Interviewer: What is the target?

Designer: A bacterial nucleotidyltransferase family protein. The site combines helices, strands and loops. All structures and binding outcomes here are computed, not measured.

Interviewer: The target sequence is: MRIHHELDLLRVVKEDRWMMNILAAVRDLHLPDSWVCAGFVRSKVWDVQHGFTERTPLGDVDVIYYDPDDIREEVEKSWEAQLRSTAPSVPWSVKNQARMHTVNGLAPYSSSTDGMSKFPETATALGLAMDEYGELRLAAPHGVSDALELTVRPSPHFRANSQLHPIYEARVAGKNWQAVWDQLQVLSVREN

The starting nanobody, numbered sequentially like the target, is: QVKLEESGGGSVQTGGSLRLTCAASGRIDSISFMGWFRQAPGKEREFVSGIDLSEGRTGYADSVKGRFTISRDNAKNTVDLQMNSLKPEDTAIYYCAAFRDLFGDDVFVMTGYWGQGTQVTVSS

The predicted pose of the binder on its target:
């Protein structure tokens, strides 16, 4: 089974009951500009492209939202606790992107997608959201092609900022994604 | 606050060996990664080797695979880099670094902790 385009990605997610339950739980929080992103999407794509029949376990399920009117970190923890009360086996992580520029040492983000665009890899900068009718939306500030083609590449933000290059190098070496997904091509920061 | 102290740098001829040690102290319970980076004159700082403190998984830059070995001692909170078969191109300042959330996808840590660096010089 192969994902060739964004519509294929949405279709395989719609057929995945676990992912749909997670997306619905997040939707029901009614958070502004919210997405389930990063490894949640990336790992599903890589599993499907490798023909895996079982989900590769996730260390985190990353929820992001954008609320510049309340950037307190304890609010994020409150949302995590609420999600944990309904889905305790899910390793929830909730982060308000209106706060995250201070953690990452950047200028303020303008949206959740803006924060996502600064994630370290293009394949990591992917997000899904569910509307009230159960329909999915995809955020892909750098497109889906690298993820679908099994290419690990620094995001434009990381590629353009030389002080982030060793961080990308350390991440890809430490994550060691090829040990699970052996068809991945992991590019160095200098490759295009 | 985490403090990193490096030791073991020096001069060696091509083919020689050195062992670097990085000792971490302070609030180390939040650190998920420790590793070594290096910077040669006129070049960007680059990753050398690192270790995931939760799972113990090690990573190496391609240029050092098979020659360098990273290890840790949890009791002493140290990370060692054994550098064998050294080449002139390994000449650089070597920095120990520690990060809280290097492996987080939405956190790529600009606020990691860095040592002061130790010089490694490999002569022909």
């Amino acid at each position: 089974m192969r994902i060739h385009h964004e519509l294929d990605l949405l279709r395989v997610v719609k057929e995945d009951r676990w992912m749909m339950n997670i997306l619905a739980a997040v939707r029901d929080l009614h958070l502004p500009d919210s997405w389930v992103c990063a490894g949640f999407v990336r790992s599903k794509v890589w599993d499907v492209q490798h023909g895996f029949t079982e989900r590769t376990p996730l260390g985190d399920v990353d929820v992001i939202y954008y609320d510049p009117d309340d950037i307190r970190e304890e609010v994020e923890k409150s949302w995590e606790a609420q999600l944990r009360s309904t889905a305790p086996s899910v390793p929830w992580s909730v982060k308000n992107q209106a706060r995250m520029h201070t953690v990452n040492g950047l200028a303020p983000y303008s949206s959740s997608t803006d924060g996502m665009s600064k994630f370290p890899e293009t394949a990591t900068a992917l997000g899904l959201a569910m509307d009230e009718y159960g329909e999915l939306r995809l955020a892909a500030p750098h497109g889906v092609s690298d993820a679908l083609e099994l290419t690990v590449r620094p995001s434009p933000h990381f590629r353009a900022n030389s002080q982030l290059h060793p961080i990308y190098e350390a991440r890809v070496a430490g994550k060691n994604w090829q040990a699970v997904w052996d068809q991945l091509q992991v590019l160095s920061v200098r490759e295009n | 606050q985490v403090k990193l102290e490096e030791s073991g740098g020096g001069s060696v001829q091509t083919g020689g060996s050195l062992r670097l040690t990085c000792a971490a102290s302070g609030r180390i319970d939040s650190i998920s990664f420790m590793g070594w980076f290096r910077q040669a004159p006129g070049k960007e700082r680059e990753f050398v080797s690192g270790i995931d403190l939760s799972e113990g998984r090690t990573g190496y830059a391609d240029s050092v695979k098979g020659r360098f070995t990273i290890s840790r001692d949890n009791a002493k909170n140290t990370v060692d880099l054994q550098m064998n078969s050294l080449k002139p191109e390994d000449t650089a300042i070597y920095y120990c670094a520690a990060f809280r959330d290097l492996f987080g996808d939405d956190v790529f840590v600009m606020t990691g902790y860095w040592g002061q660096g130790t010089q490694v010089t490999v002569s022909s």

Would p.Phe103Pro + p.Val107Arg + p.Phe108Tyr + p.Thr111Val be a step backward?

Designer: Yes, predicted binding worsens greatly. These CDR3 mutations leave no reliable pose. Originally, Phe103 lies against target Gly174 and Lys175, and Phe108 against target Phe158 and Leu164. No single mutation can be blamed.

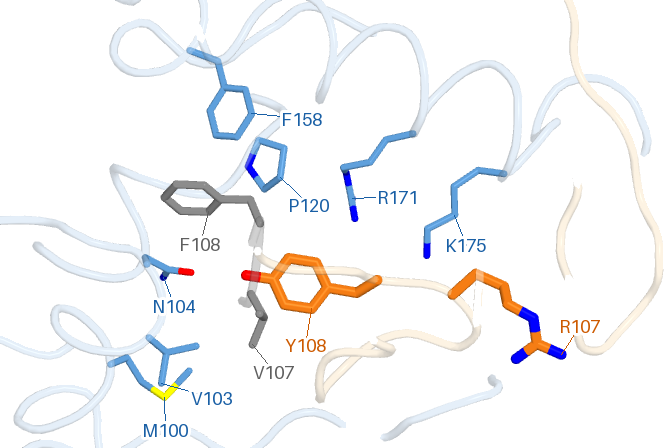
Mutations p.Phe108Tyr + p.Val107Arg overlaid on the earlier pose near target Asn104 and Phe158, with old side chains gray, new ones orange and target residues blue. In every panel, a dashed line is a polar contact in that particular model; the text follows the consensus of the predictions, so the two can differ.

Interviewer: Does p.Asp52Asn + p.Gly104Ser + p.Val107Gln improve affinity?

Designer: Yes, predicted affinity improves, making this the current lead. In CDR2, Asn52 hydrogen-bonds to the target's Gly174 backbone, where aspartate had no stable contact. Ser104 keeps glycine's backbone bond to target Arg171, and Gln107 settles against target Val103. Their contributions are inseparable.

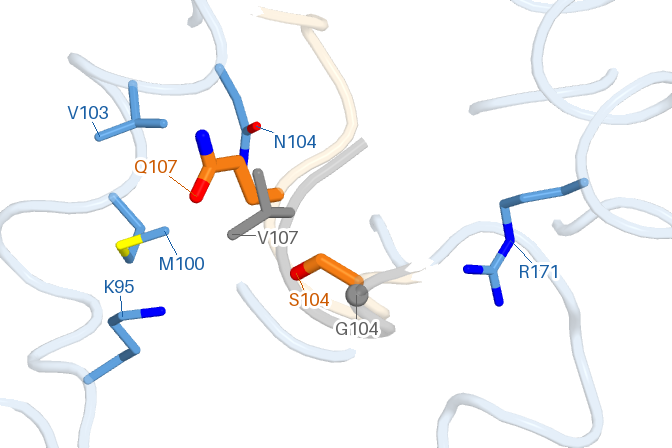
Mutations p.Val107Gln + p.Gly104Ser with target Val103 and Arg171.

Interviewer: Does p.Phe99Tyr make a better or worse binder?

Designer: A worse one, as modelled. Either CDR3 ring meets target Ile167, but framework contacts with target Ser162 and Pro166 disappear. The hydroxyl may suit this hydrophobic spot poorly.

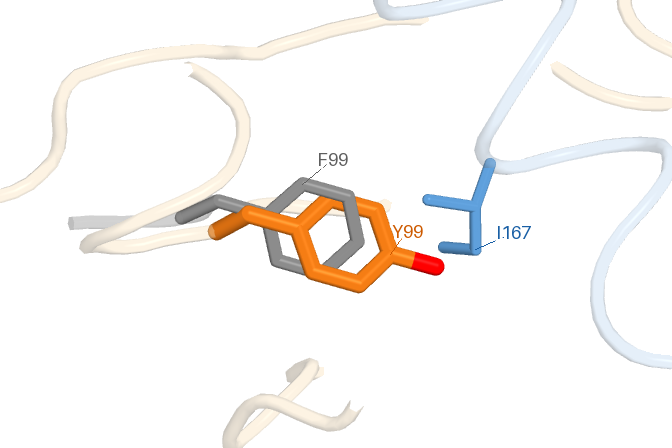
Mutation p.Phe99Tyr with target Ile167.

Interviewer: Tell me how p.Asp106Ile + p.Gln107Phe + p.Phe108Pro + p.Val109Asn compares with the current lead.

Designer: Predicted binding looks about equal, so the lead stays. Pro108 trades phenylalanine's contacts for target Pro120 and Arg171, while Phe107 adds target Lys95 and Met100. Gains may offset losses.

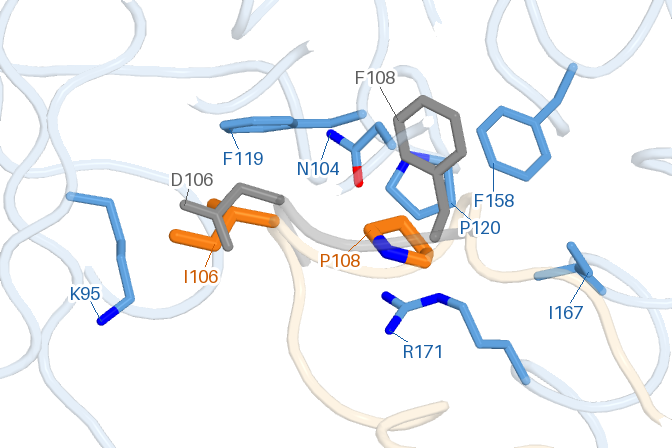
Mutations p.Phe108Pro + p.Asp106Ile with target Lys95, Phe119 and Pro120.

Interviewer: Would p.Phe108Leu be a step backward?

Designer: No, the prediction is more like standing still. Leucine touches less but retains target Phe158 and the backbone bond to target Asn104, suggesting the ring is dispensable.

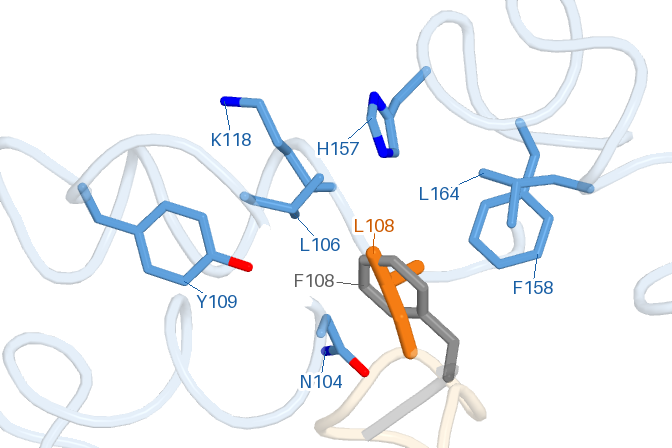
Mutation p.Phe108Leu with target Asn104 and Phe158.

Interviewer: Does p.Gly59Ser + p.Phe103Leu + p.Asp105Ile + p.Phe108Tyr improve affinity?

Designer: No, predicted affinity is steady. The pose shifts and CDR3 loses Asp105's salt bridges to target Arg42 and Arg171. CDR2's Ser59 gains a hydrogen bond to the target's Ala173 backbone, perhaps compensating.

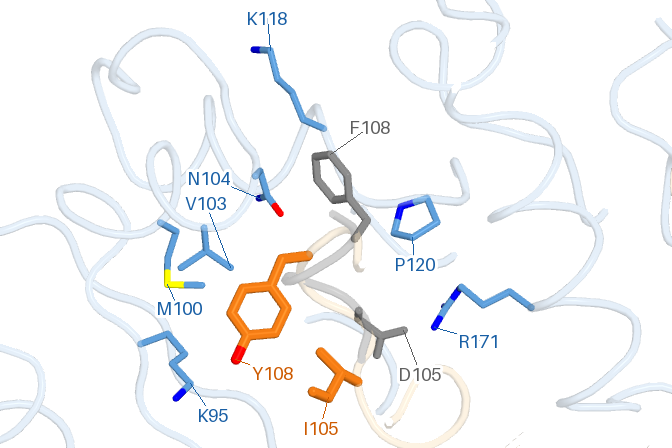
Mutations p.Phe108Tyr + p.Asp105Ile with target Met100, Val103 and Arg171.

Interviewer: Does p.Gly59Pro make a better or worse binder?

Designer: A better one, as modelled, and it becomes the current lead. Proline rests on target Ala173, which glycine only grazed, and may stiffen CDR2. Framework Glu44 gains a hydrogen bond to target His165 and a salt bridge to target Arg190.

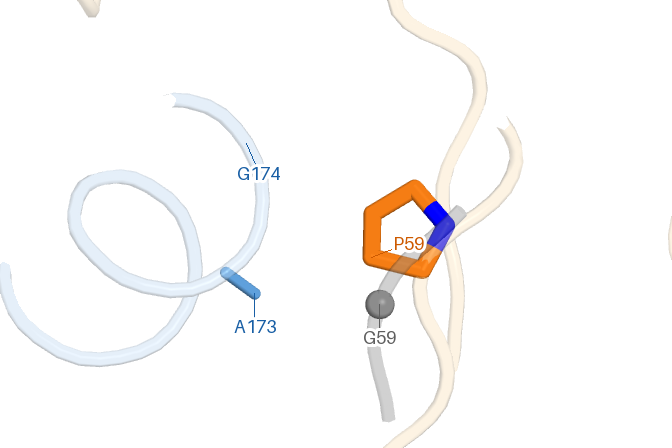
Mutation p.Gly59Pro with target Ala173 and Gly174.

Interviewer: Tell me how p.Arg57Lys + p.Pro59Arg + p.Asp105Phe + p.Phe108Tyr compares with the current lead.

Designer: Far worse, by prediction. The pose moves, CDR2 loses Arg57's hydrogen bonds to the target backbone at Ala173 and Gly174, and uncharged Phe105 cannot keep aspartate's salt bridges. Either loss could matter.

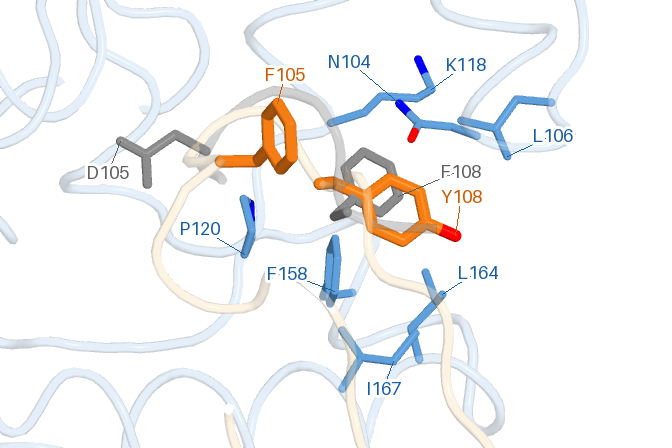
Mutations p.Phe108Tyr + p.Asp105Phe with target Asn104, Pro120 and Phe158.

Interviewer: Would p.Arg57His + p.Phe99Tyr + p.Phe103Leu + p.Phe108Trp be a step backward?

Designer: Yes, predicted binding worsens sharply. His57 loses the bond to target Gly174, Leu103 loses one to target Arg171, and Tyr99 was already unfavorable alone. Trp108 still packs broadly, so contacts hardly explain the drop's size.

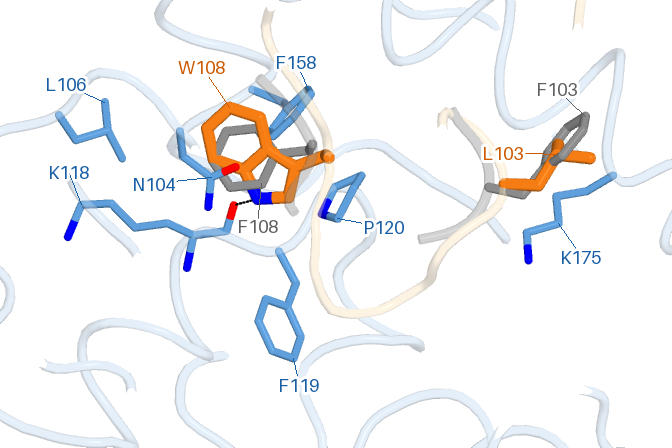
Mutations p.Phe108Trp + p.Phe103Leu with target Phe158 and Lys175.

Interviewer: Does p.Phe99Ala + p.Asp105Ala + p.Asp106Glu improve affinity?

Designer: No, predicted affinity drops. Ala99 no longer reaches target Ile167, Ala105 forfeits the salt bridges, and Glu106 keeps a negative charge beside target Asp62. All could contribute.

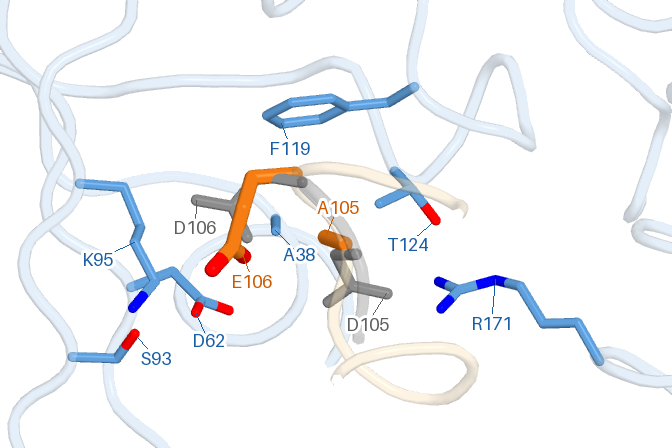
Mutations p.Asp105Ala + p.Asp106Glu with target Asp62, Phe119 and Arg171.

Interviewer: Does p.Met110Pro make a better or worse binder?

Designer: A worse one, as modelled. This CDR3 proline reaches target Ile167 where methionine had no lasting contact, while binder Glu44 leaves target Ser162. That does little to explain the decline.

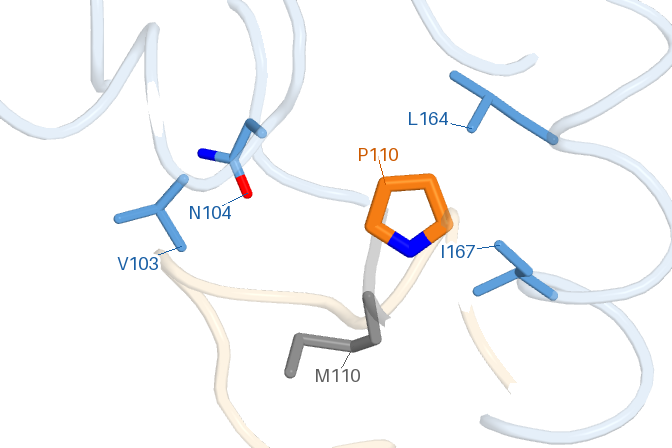
Mutation p.Met110Pro with target Leu164 and Ile167, the old binder overlaid on the new pose.

Interviewer: Tell me how p.Asn52His + p.Phe103Gln + p.Asp105Arg + p.Phe108Met compares with the current lead.

Designer: Far worse, by prediction, with an altered pose. Gln103 lets go of the target helix and Met108 makes only glancing contact. Arg105 reverses the charge, leaving aspartate's partners and landing near target Lys95, where repulsion is plausible.

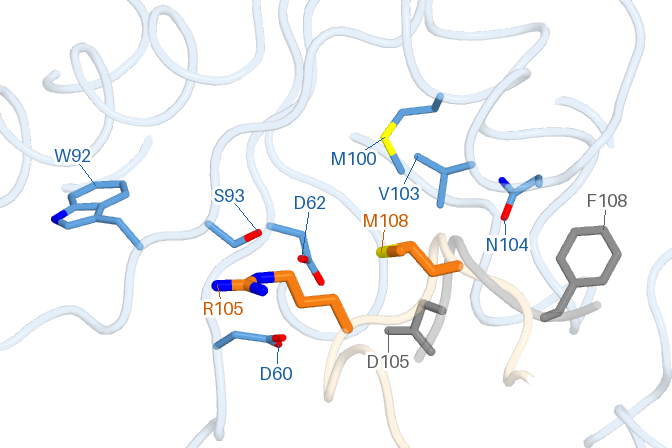
Mutations p.Asp105Arg + p.Phe108Met with target Asp60, Ser93 and Val103, the old binder overlaid on the new pose.

Interviewer: Would p.Arg57Gln + p.Pro59Leu + p.Phe99Ile + p.Asp105Thr be a step backward?

Designer: Yes, predicted binding worsens. Gln57 loses arginine's hydrogen bonds, Ile99 only brushes target Ile167, and Thr105 forms no salt bridges. Several anchors seem to loosen together.

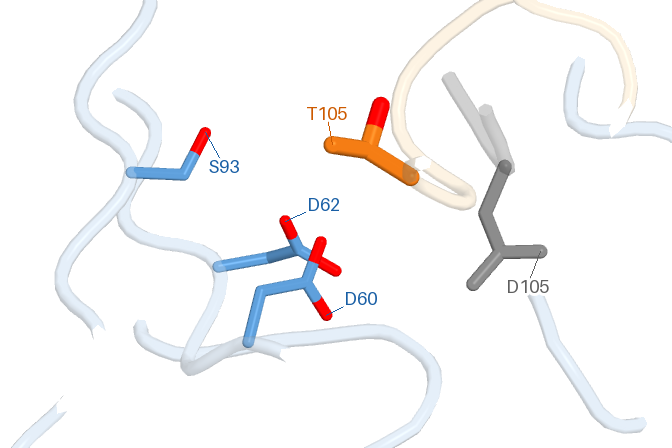
Mutation p.Asp105Thr with target Asp60 and Asp62, the old binder overlaid on the new pose.

Interviewer: Does p.Asp106Ile improve affinity?

Designer: No, predicted affinity is steady. Isoleucine removes a like charge beside target Asp62, keeps target Phe119 and adds target Lys95. The chemistry looks suitable, yet the lead stays.

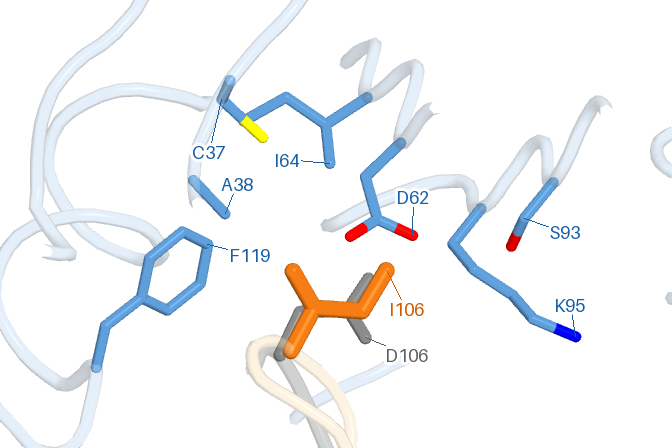
Mutation p.Asp106Ile with target Asp62, Lys95 and Phe119.

Interviewer: Does p.Leu102Arg + p.Asp105Gly + p.Phe108Glu make a better or worse binder?

Designer: A much worse one, as modelled. In a shifted pose, Arg102 pairs with target Asp60 and Glu108 with target Lys95. These new salt bridges apparently cannot replace Asp105's and the hydrophobic packing of Leu102 and Phe108.

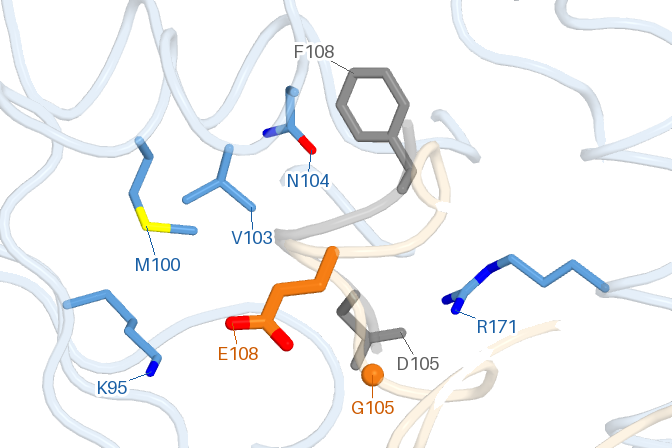
Mutations p.Asp105Gly + p.Phe108Glu with target Lys95 and Arg171, the old binder overlaid on the new pose.

Interviewer: Tell me how p.Phe108Ile compares with the current lead.

Designer: Predicted binding looks about equal. Like leucine, isoleucine keeps target Phe158 and the backbone bond to target Asn104, again suggesting that a smaller hydrophobe suffices.

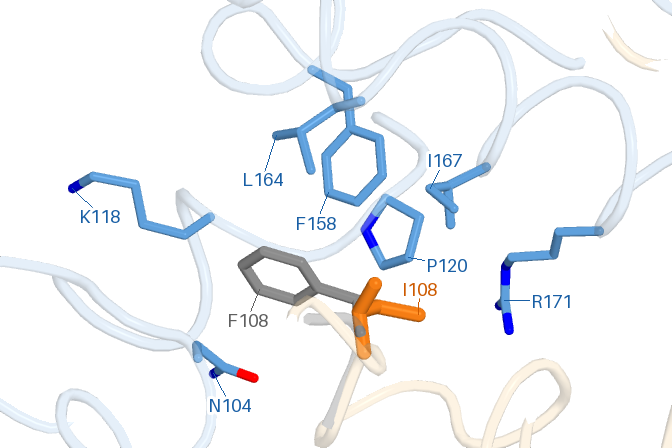
Mutation p.Phe108Ile with target Asn104, Phe158 and Ile167.

Interviewer: Would p.Leu102Phe be a step backward?

Designer: No, the prediction is more like standing still. The CDR3 ring keeps target Ala170 and exchanges target Arg171 for Ile167, seemingly an even trade.

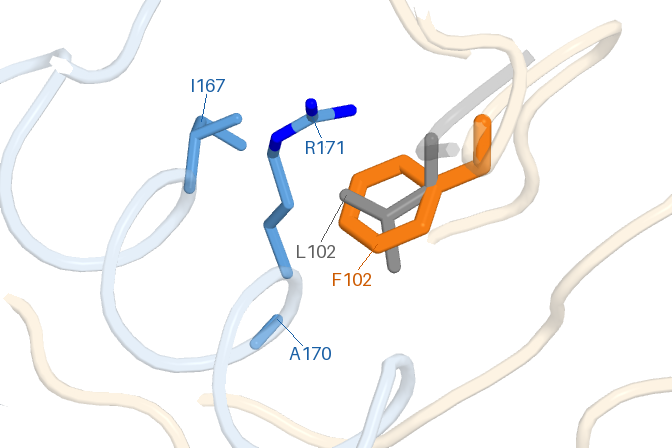
Mutation p.Leu102Phe with target Ile167, Ala170 and Arg171.

Interviewer: Does p.Phe33Trp + p.Asp106Ile + p.Val109Asn + p.Met110Pro improve affinity?

Designer: Yes, predicted affinity improves, and this becomes the current lead. Asn109 adds hydrogen bonds to target Asn104, where valine only packed. Ile106 meets target Lys95, Met100 and Phe119, Pro110 meets target Ile167, and CDR1's Trp33 remains peripheral. Since Ile106 alone was neutral and Pro110 alone unfavorable, the gain may depend on the other mutations or the combination.

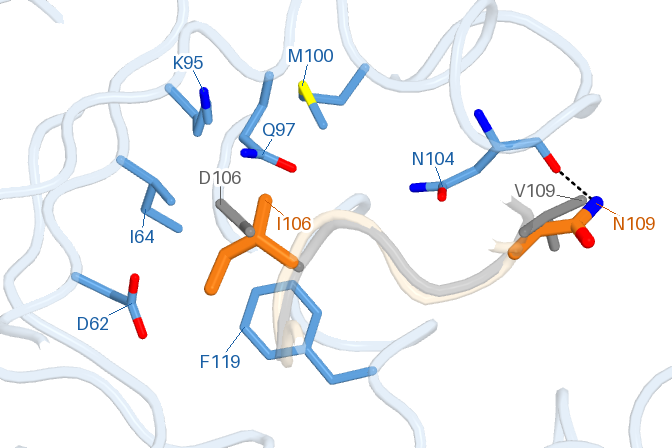
Mutations p.Asp106Ile + p.Val109Asn with target Lys95, Asn104 and Phe119.

Interviewer: Which design is best overall?

Designer: That last mutant, predicted to bind far better than the start, with a confidently modelled interface. It carries p.Phe33Trp + p.Asp52Asn + p.Gly59Pro + p.Gly104Ser + p.Asp106Ile + p.Val107Gln + p.Val109Asn + p.Met110Pro.

Its sequence is: QVKLEESGGGSVQTGGSLRLTCAASGRIDSISWMGWFRQAPGKEREFVSGINLSEGRTPYADSVKGRFTISRDNAKNTVDLQMNSLKPEDTAIYYCAAFRDLFSDIQFNPTGYWGQGTQVTVSS

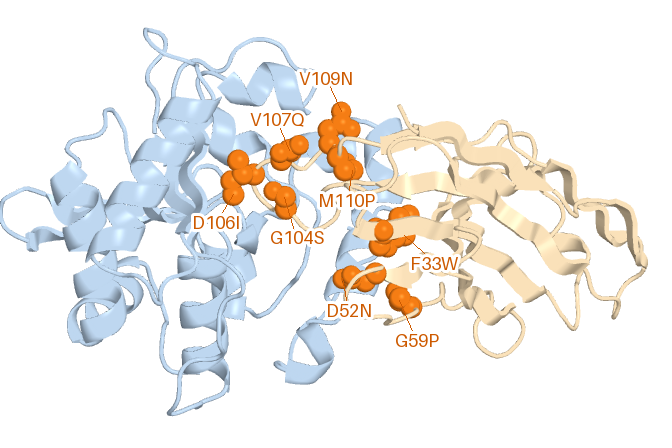
The final complex, target pale blue and binder pale orange, with side chains that differ from the start as orange spheres.

Interviewer: What does this target want from a binder?

Designer: The predictions favor covering the target helix from His165 to Lys175 with binder Phe37, Phe47, Pro59, Phe99, Phe103 and a hydrophobe at 102, flanked by Glu44 and Arg57. Proline at 59 is the only gain isolated to one mutation.

Within CDR3, they favor Asp105 facing target Arg42 and Arg171, and a hydrophobe at 108 against target Phe158, aromatic or not. Binder Ile106, Asn109 and Pro110 are supported as part of a combination that hydrogen-bonds to target Asn104.

They argue against Tyr99, Pro110 alone, and replacing Arg57 or Asp105, though those last two were only changed alongside other mutations, and one mutant lacking Asp105 held level. Mutants placing proline or glutamine at 103, or charges at 102 and 108, also fare badly in the predictions.